The target was Fas apoptotic inhibitory molecule from Panheteroptera.

Target sequence: MISLNWPIIIGVWHVPLSDGVHKVEFEHGTASGKRVVRVNDKEVYREDWMFKLVGEQEFSIGAVPCVVKIEPISGFSYCYSLVVDGKPLEEFTKKWSTMACTWTIGDHRIVLEKDTLDIWVDGTKVEATGEFVDGGTETHFPVGEDFGCIKSISSCNKREGMIYTLIYKNQIIPQENES

Starting minibinder sequence: GPTKEEIRNFARKHLEKLKDYIEELEDPEFKEELEGLAEMLKEVIETEEDKLVLGVVVMGIIKYVHEQVDKYEQ

Folding the sequences together gives this model.
Amino acid sequence: MISLNWPIIIGVWHVPLSDGVHKVEFEHGTASGKRVVRVNDKEVYREDWMFKLVGEQEFSIGAVPCVVKIEPISGFSYCYSLVVDGKPLEEFTKKWSTMACTWTIGDHRIVLEKDTLDIWVDGTKVEATGEFVDGGTETHFPVGEDFGCIKSISSCNKREGMIYTLIYKNQIIPQENES
Amino acid sequence: GPTKEEIRNFARKHLEKLKDYIEELEDPEFKEELEGLAEMLKEVIETEEDKLVLGVVVMGIIKYVHEQVDKYEQ
């Protein structure tokens, strides 16, 4: 039996940023050349017909430039990959995880950007109050109707840098996405 | 799976789009190549009565068109 079954959604990727983990969906029709890109379920690009099947599809997540790469395998089989800010997604994600700390408190996502020390709660940069204490710093910020505290301590090893610990309601919150 | 007429209708749409693409081409050698493929597609649409053969040949021609365009526009 001949199949005209063109996949509606070919690729799904998740891109971590300070303002959220963004879902990217790419739809590709290998006979029509249809291309659709969605970010967080919102369509940001559509072409219903094109004869060039392989190549690159540019789009953005906010101000972050992205590219879907379409490469042939065989016949009507293609390999799809995502490039974020000029890096393959896997490389981008690894670098991002070294530049940011992420925690989850209930339904709240907490991000500390290590270079700016900005704190993001549920996609919004929050106002934080920091103070020096014995052994490092303590930074307080709002989370819902309560407060969280990020404690920083310098390691003695130059290569390890600062250690960040989130405290919420007198509990240590384990950091996310370490694997 | 698709009916024979559904296959023909898809192929006719592909042929229509292909003719539009060919019209915009400036390279006479590539234009002539694609015109030959368009005529092959038209012939199959009009003459092939076996559903399995129709589907295989239509999809084969469509695949070949995409491969040639992918090479040309690289």

All structures and effects on binding were predicted by computer rather than measured.

The first design made the substitution K63S in helix 3 of the binder, and the predicted result was a large loss of binding. Lys63 had rested against Gly75 and Phe76 of the target, whereas the serine variant could not be placed reliably. Serine may have been too short to cover this patch. The starting sequence remained the template, the best design so far and the base for the next substitution.

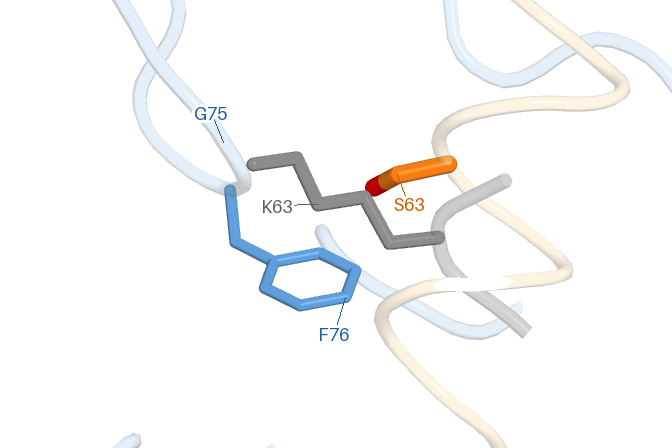
K63S beside target Gly75 and Phe76, with the old side chain in gray, the new one in orange and target residues in blue. Each close-up shows one of several predicted models, with close polar atoms joined by dashes; the text goes by what most predictions agree on, which may be fewer bonds.

Introduced into helix 3, E73F gave an improved predicted affinity. Glu73 had lain against target Lys52 without forming a salt bridge, and phenylalanine kept the same partner. Its ring plausibly offered a better surface for the hydrocarbon stem of that lysine. Although binder Lys63 lost its contact with target Gly75, E73F was carried forward into the template.

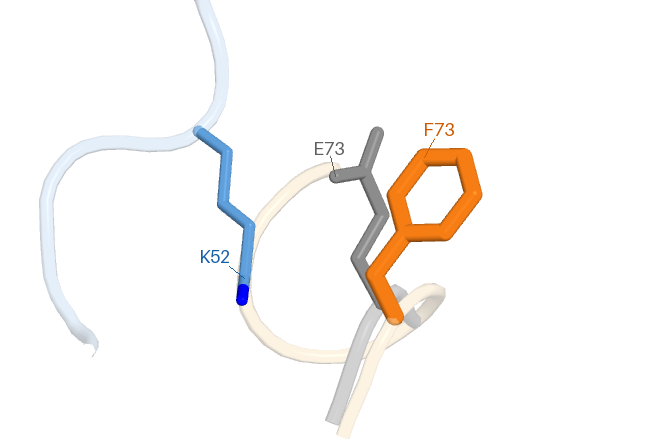
E73F beside target Lys52.

M59I, applied to helix 3, yielded a binder predicted to be about equivalent to the template. Isoleucine met target Trp6 as methionine had, while binder Phe10 lost touch with target Trp49. Either hydrophobic side chain, flexible or branched, seemed adequate beside the tryptophan. The template kept Met59.

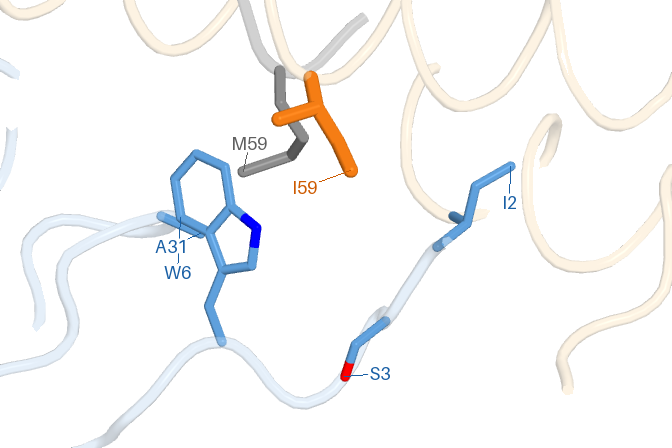
M59I with target Ile2, Ser3, Trp6 and Ala31.

When the binder took on D70K in helix 3, modelled binding fell sharply. Asp70 had nestled against target Lys52, Leu53 and Val54 and hydrogen-bonded to the backbone of Leu53 and Val54. With lysine, no convincing complex emerged. A carboxylate can accept hydrogen bonds from backbone NH groups, which lysine cannot do, and the positive charge may also have been unwelcome near target Lys52. Asp70 was retained.

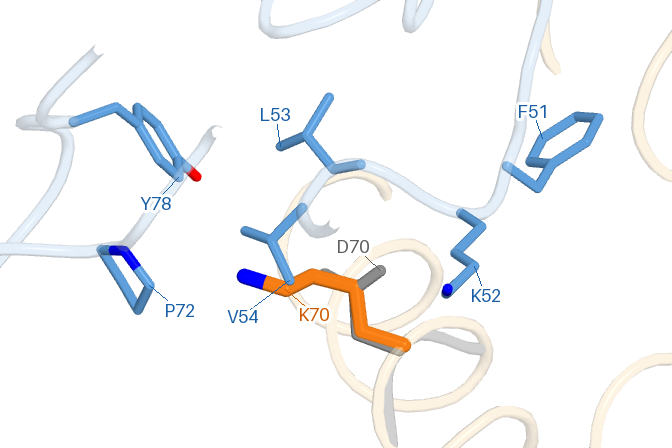
D70K overlaid on the template's pose, with the target loop from Phe51 to Val54.

With K63R in helix 3, the computed affinity improved. Lys63 had touched target Phe76, yet arginine held no consistent contact with the target in this design, so the contacts did not explain the gain. Taken with the serine result, it suggested that a long, positively charged side chain suited the position, perhaps partly because lysine and arginine favor helices more than serine does. K63R joined E73F in the template.

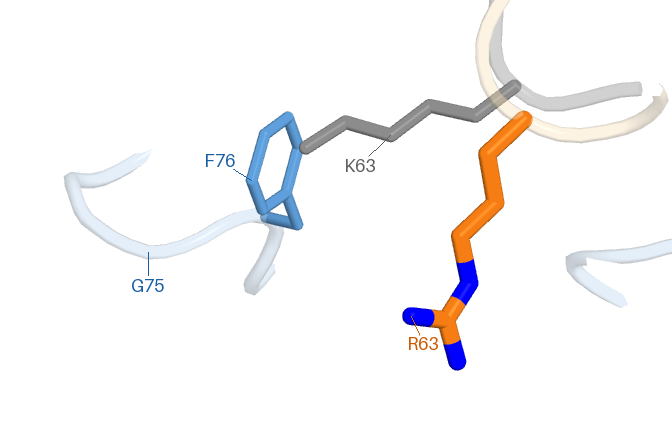
K63R near target Gly75 and Phe76.

Applying V69L to helix 3 yielded a far looser binder in the prediction. Val69 had sat against target Phe51 and Lys52, and the leucine variant had no well-defined binding position. Leucine is also hydrophobic, but it is longer and branches farther from the backbone, so the site appeared to select for size and shape. The template kept Val69.

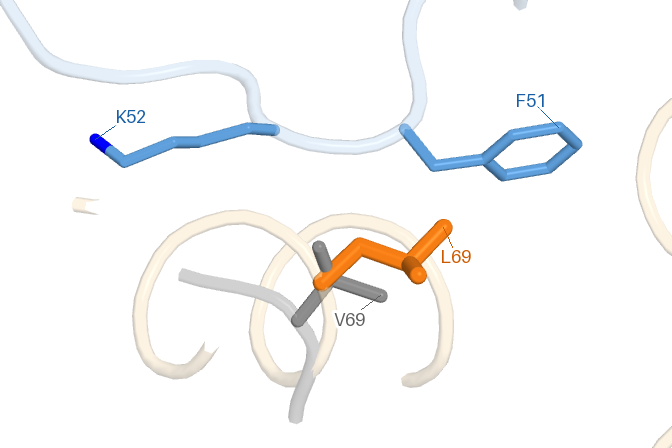
V69L superimposed on the template's pose, next to target Phe51 and Lys52.

The next design carried L18F in helix 1, and the result was essentially no change in predicted binding. Both side chains reached target Phe51. Elsewhere, binder Met59 traded target Ile2 for Ala31, binder Val65 lost target Phe51, and binder His66 stopped packing against target Ala31. The larger ring seemed to be accommodated with no net benefit, and Leu18 stayed.

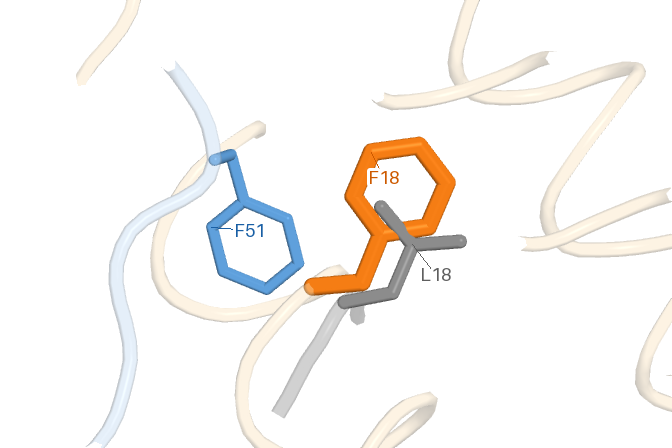
L18F beside target Phe51.

Introduced into helix 3, H66V severely compromised the predicted affinity. His66 had hydrogen-bonded to the backbone of target Ala31 and Phe51 while fitting against those residues and Leu53. The valine variant could not be positioned with confidence. Histidine's ring can both donate and accept hydrogen bonds, and valine's side chain can do neither, so the substitution probably removed a bridge between target loops. It was not kept.

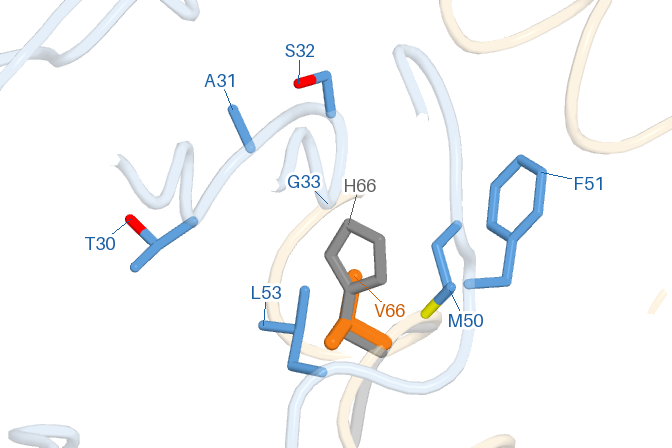
H66V overlaid on the template's pose, among target residues including Ala31, Phe51 and Leu53.

H66A, applied at the same position, yielded a binder expected to be much looser than the template. No dependable bound arrangement was found. Alanine suits helices and is too small to crowd its neighbors, which suggested that the trouble with valine had gone beyond its branched shape to the loss of histidine's interactions. His66 again stayed.

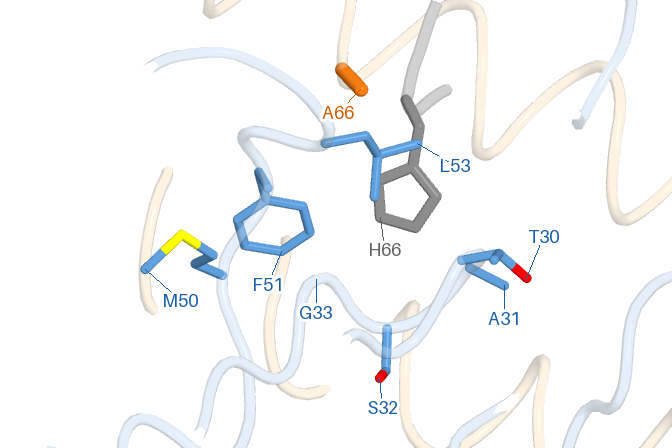
H66A with target Thr30 to Gly33, Met50, Phe51 and Leu53.

When the binder took on H14F in helix 1, the result was an improvement in predicted binding. His14 had contacted target Trp49 and Phe51 and hydrogen-bonded to the backbone of target Ala31. Phenylalanine gave up that bond but kept the aromatic partners, which its less polar ring probably matched better. Binder Phe10 also gained target Ser32, while binder Val65 lost target Phe51. H14F entered the template alongside K63R and E73F.

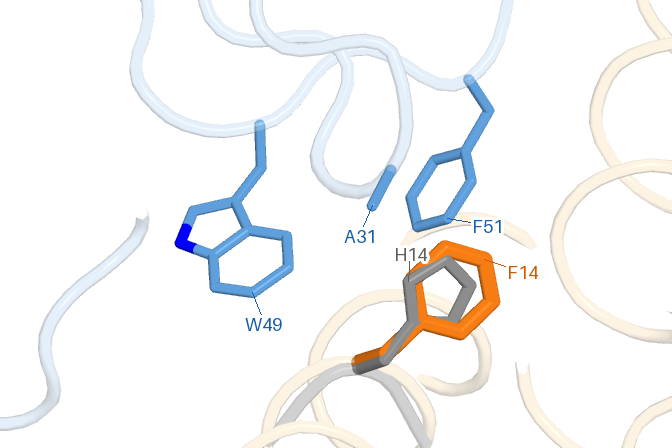
H14F with target Ala31, Trp49 and Phe51.

Placed in helix 3 of this template, H66M gave a greatly reduced computed affinity. Where histidine had bonded to the backbone of target Ala31 and Phe51, methionine left the binder without a credible placement. It offered more reach and flexibility than valine or alanine, so filling space alone seemed unable to replace the polar ring. The template was unchanged.

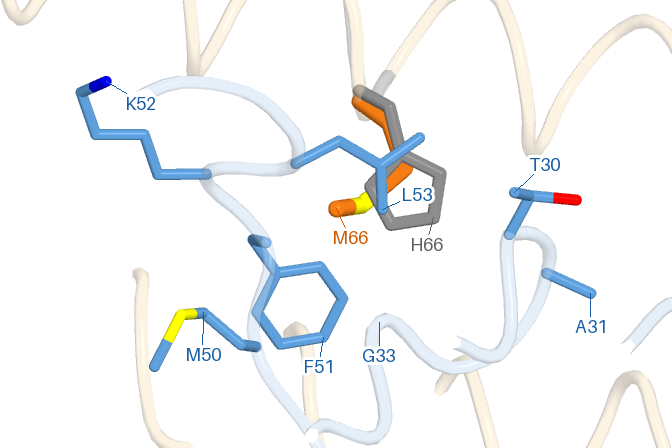
H66M superimposed on the template's pose, near target Ala31, Phe51 and Leu53.

K13V, applied to helix 1, yielded predicted binding on a par with the template. Valine leaned on target Trp49 as lysine had, and binder Val65 regained contact with target Phe51. The position apparently needed no positive charge, with either side chain supplying some hydrocarbon surface. Lys13 was retained.

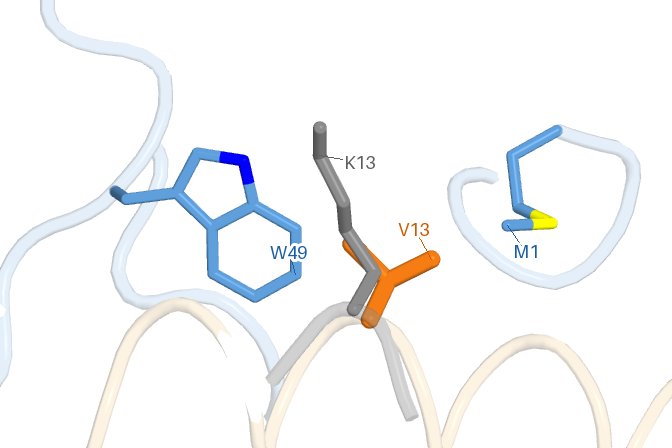
K13V with target Met1 and Trp49.

With D70M in helix 3, the result was a steep loss of modelled binding. Methionine touched target Val54 and Pro72, but aspartate's contacts with target Lys52 and Leu53 were gone, as were its hydrogen bonds to the backbone. Because a neutral replacement had now fared poorly too, the missing bonds were a likelier common cause than lysine's charge alone. Asp70 remained.

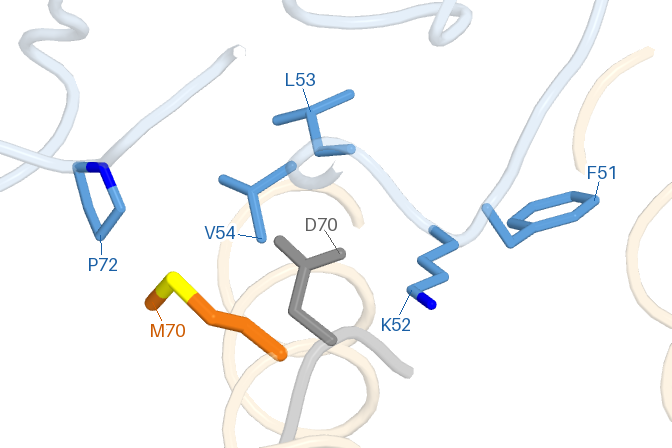
D70M with target Phe51 to Val54 and Pro72.

Introduced into helix 3, V69W left the predicted affinity badly compromised. Tryptophan still contacted target Phe51 and Lys52, and binder Asp70 even gained a salt bridge to that lysine, so the contacts alone did not account for the loss. As with leucine, extra bulk may have disturbed the close approach of the helix to the target loop. Val69 was kept.

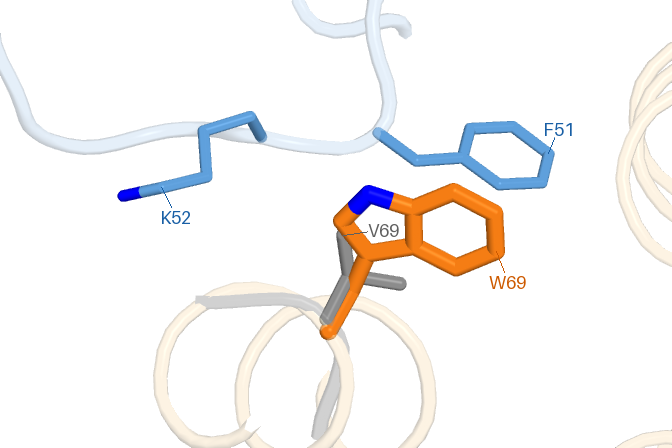
V69W beside target Phe51 and Lys52.

F14W, applied to helix 1, yielded a binder computed to be roughly equivalent to the template. Tryptophan preserved the contacts with target Trp49 and Phe51 and added a hydrogen bond to the backbone of target Ala31, as histidine once had. Neither ring that formed this bond surpassed phenylalanine, suggesting that aromatic packing mattered more here. The template kept Phe14.

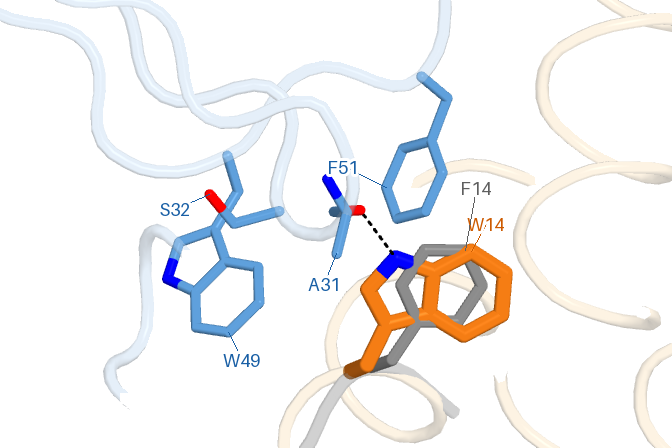
F14W with target Ala31, Ser32, Trp49 and Phe51.

The best design overall combined H14F, K63R and E73F. It was predicted to bind far better than the starting design, and its interface was modelled with confidence.

Final sequence: GPTKEEIRNFARKFLEKLKDYIEELEDPEFKEELEGLAEMLKEVIETEEDKLVLGVVVMGIIRYVHEQVDKYFQ

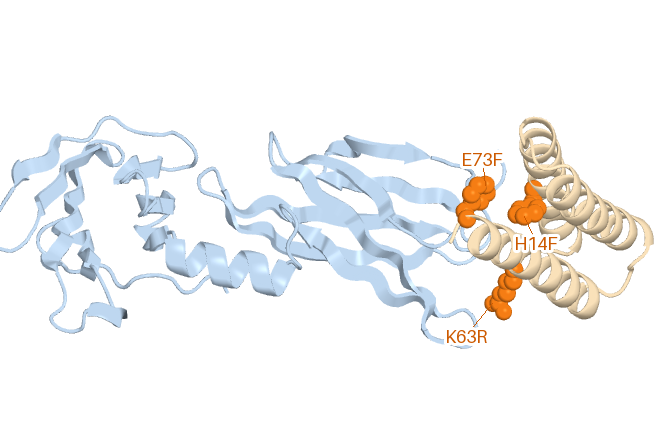
The whole final complex, with the target in pale blue, the binder in pale orange and the side chains changed by H14F, K63R and E73F as orange spheres.

The predictions favored a binder that gripped the backbone of the target's loops with polar side chains from helix 3. Binder His66 bonded to target Ala31 and Phe51, and binder Asp70 to target Leu53 and Val54. Between them, position 69 did best with a compact valine. Helix 1 covered target Trp49 and Phe51 using Phe10, Lys13, Phe14, Lys17, Leu18 and Tyr21. The predicted gains came from a hydrophobic aromatic ring at binder position 14, phenylalanine at 73 against target Lys52, and arginine at 63, which lay against target Phe76 in the final model.

Binder positions 13, 18 and 59 each tolerated the hydrophobic alternative tried, without benefit. The changes to avoid, according to the predictions, were replacing His66 or Asp70 with side chains unable to reproduce their hydrogen bonds, enlarging Val69, and cutting the long basic side chain at position 63 down to serine.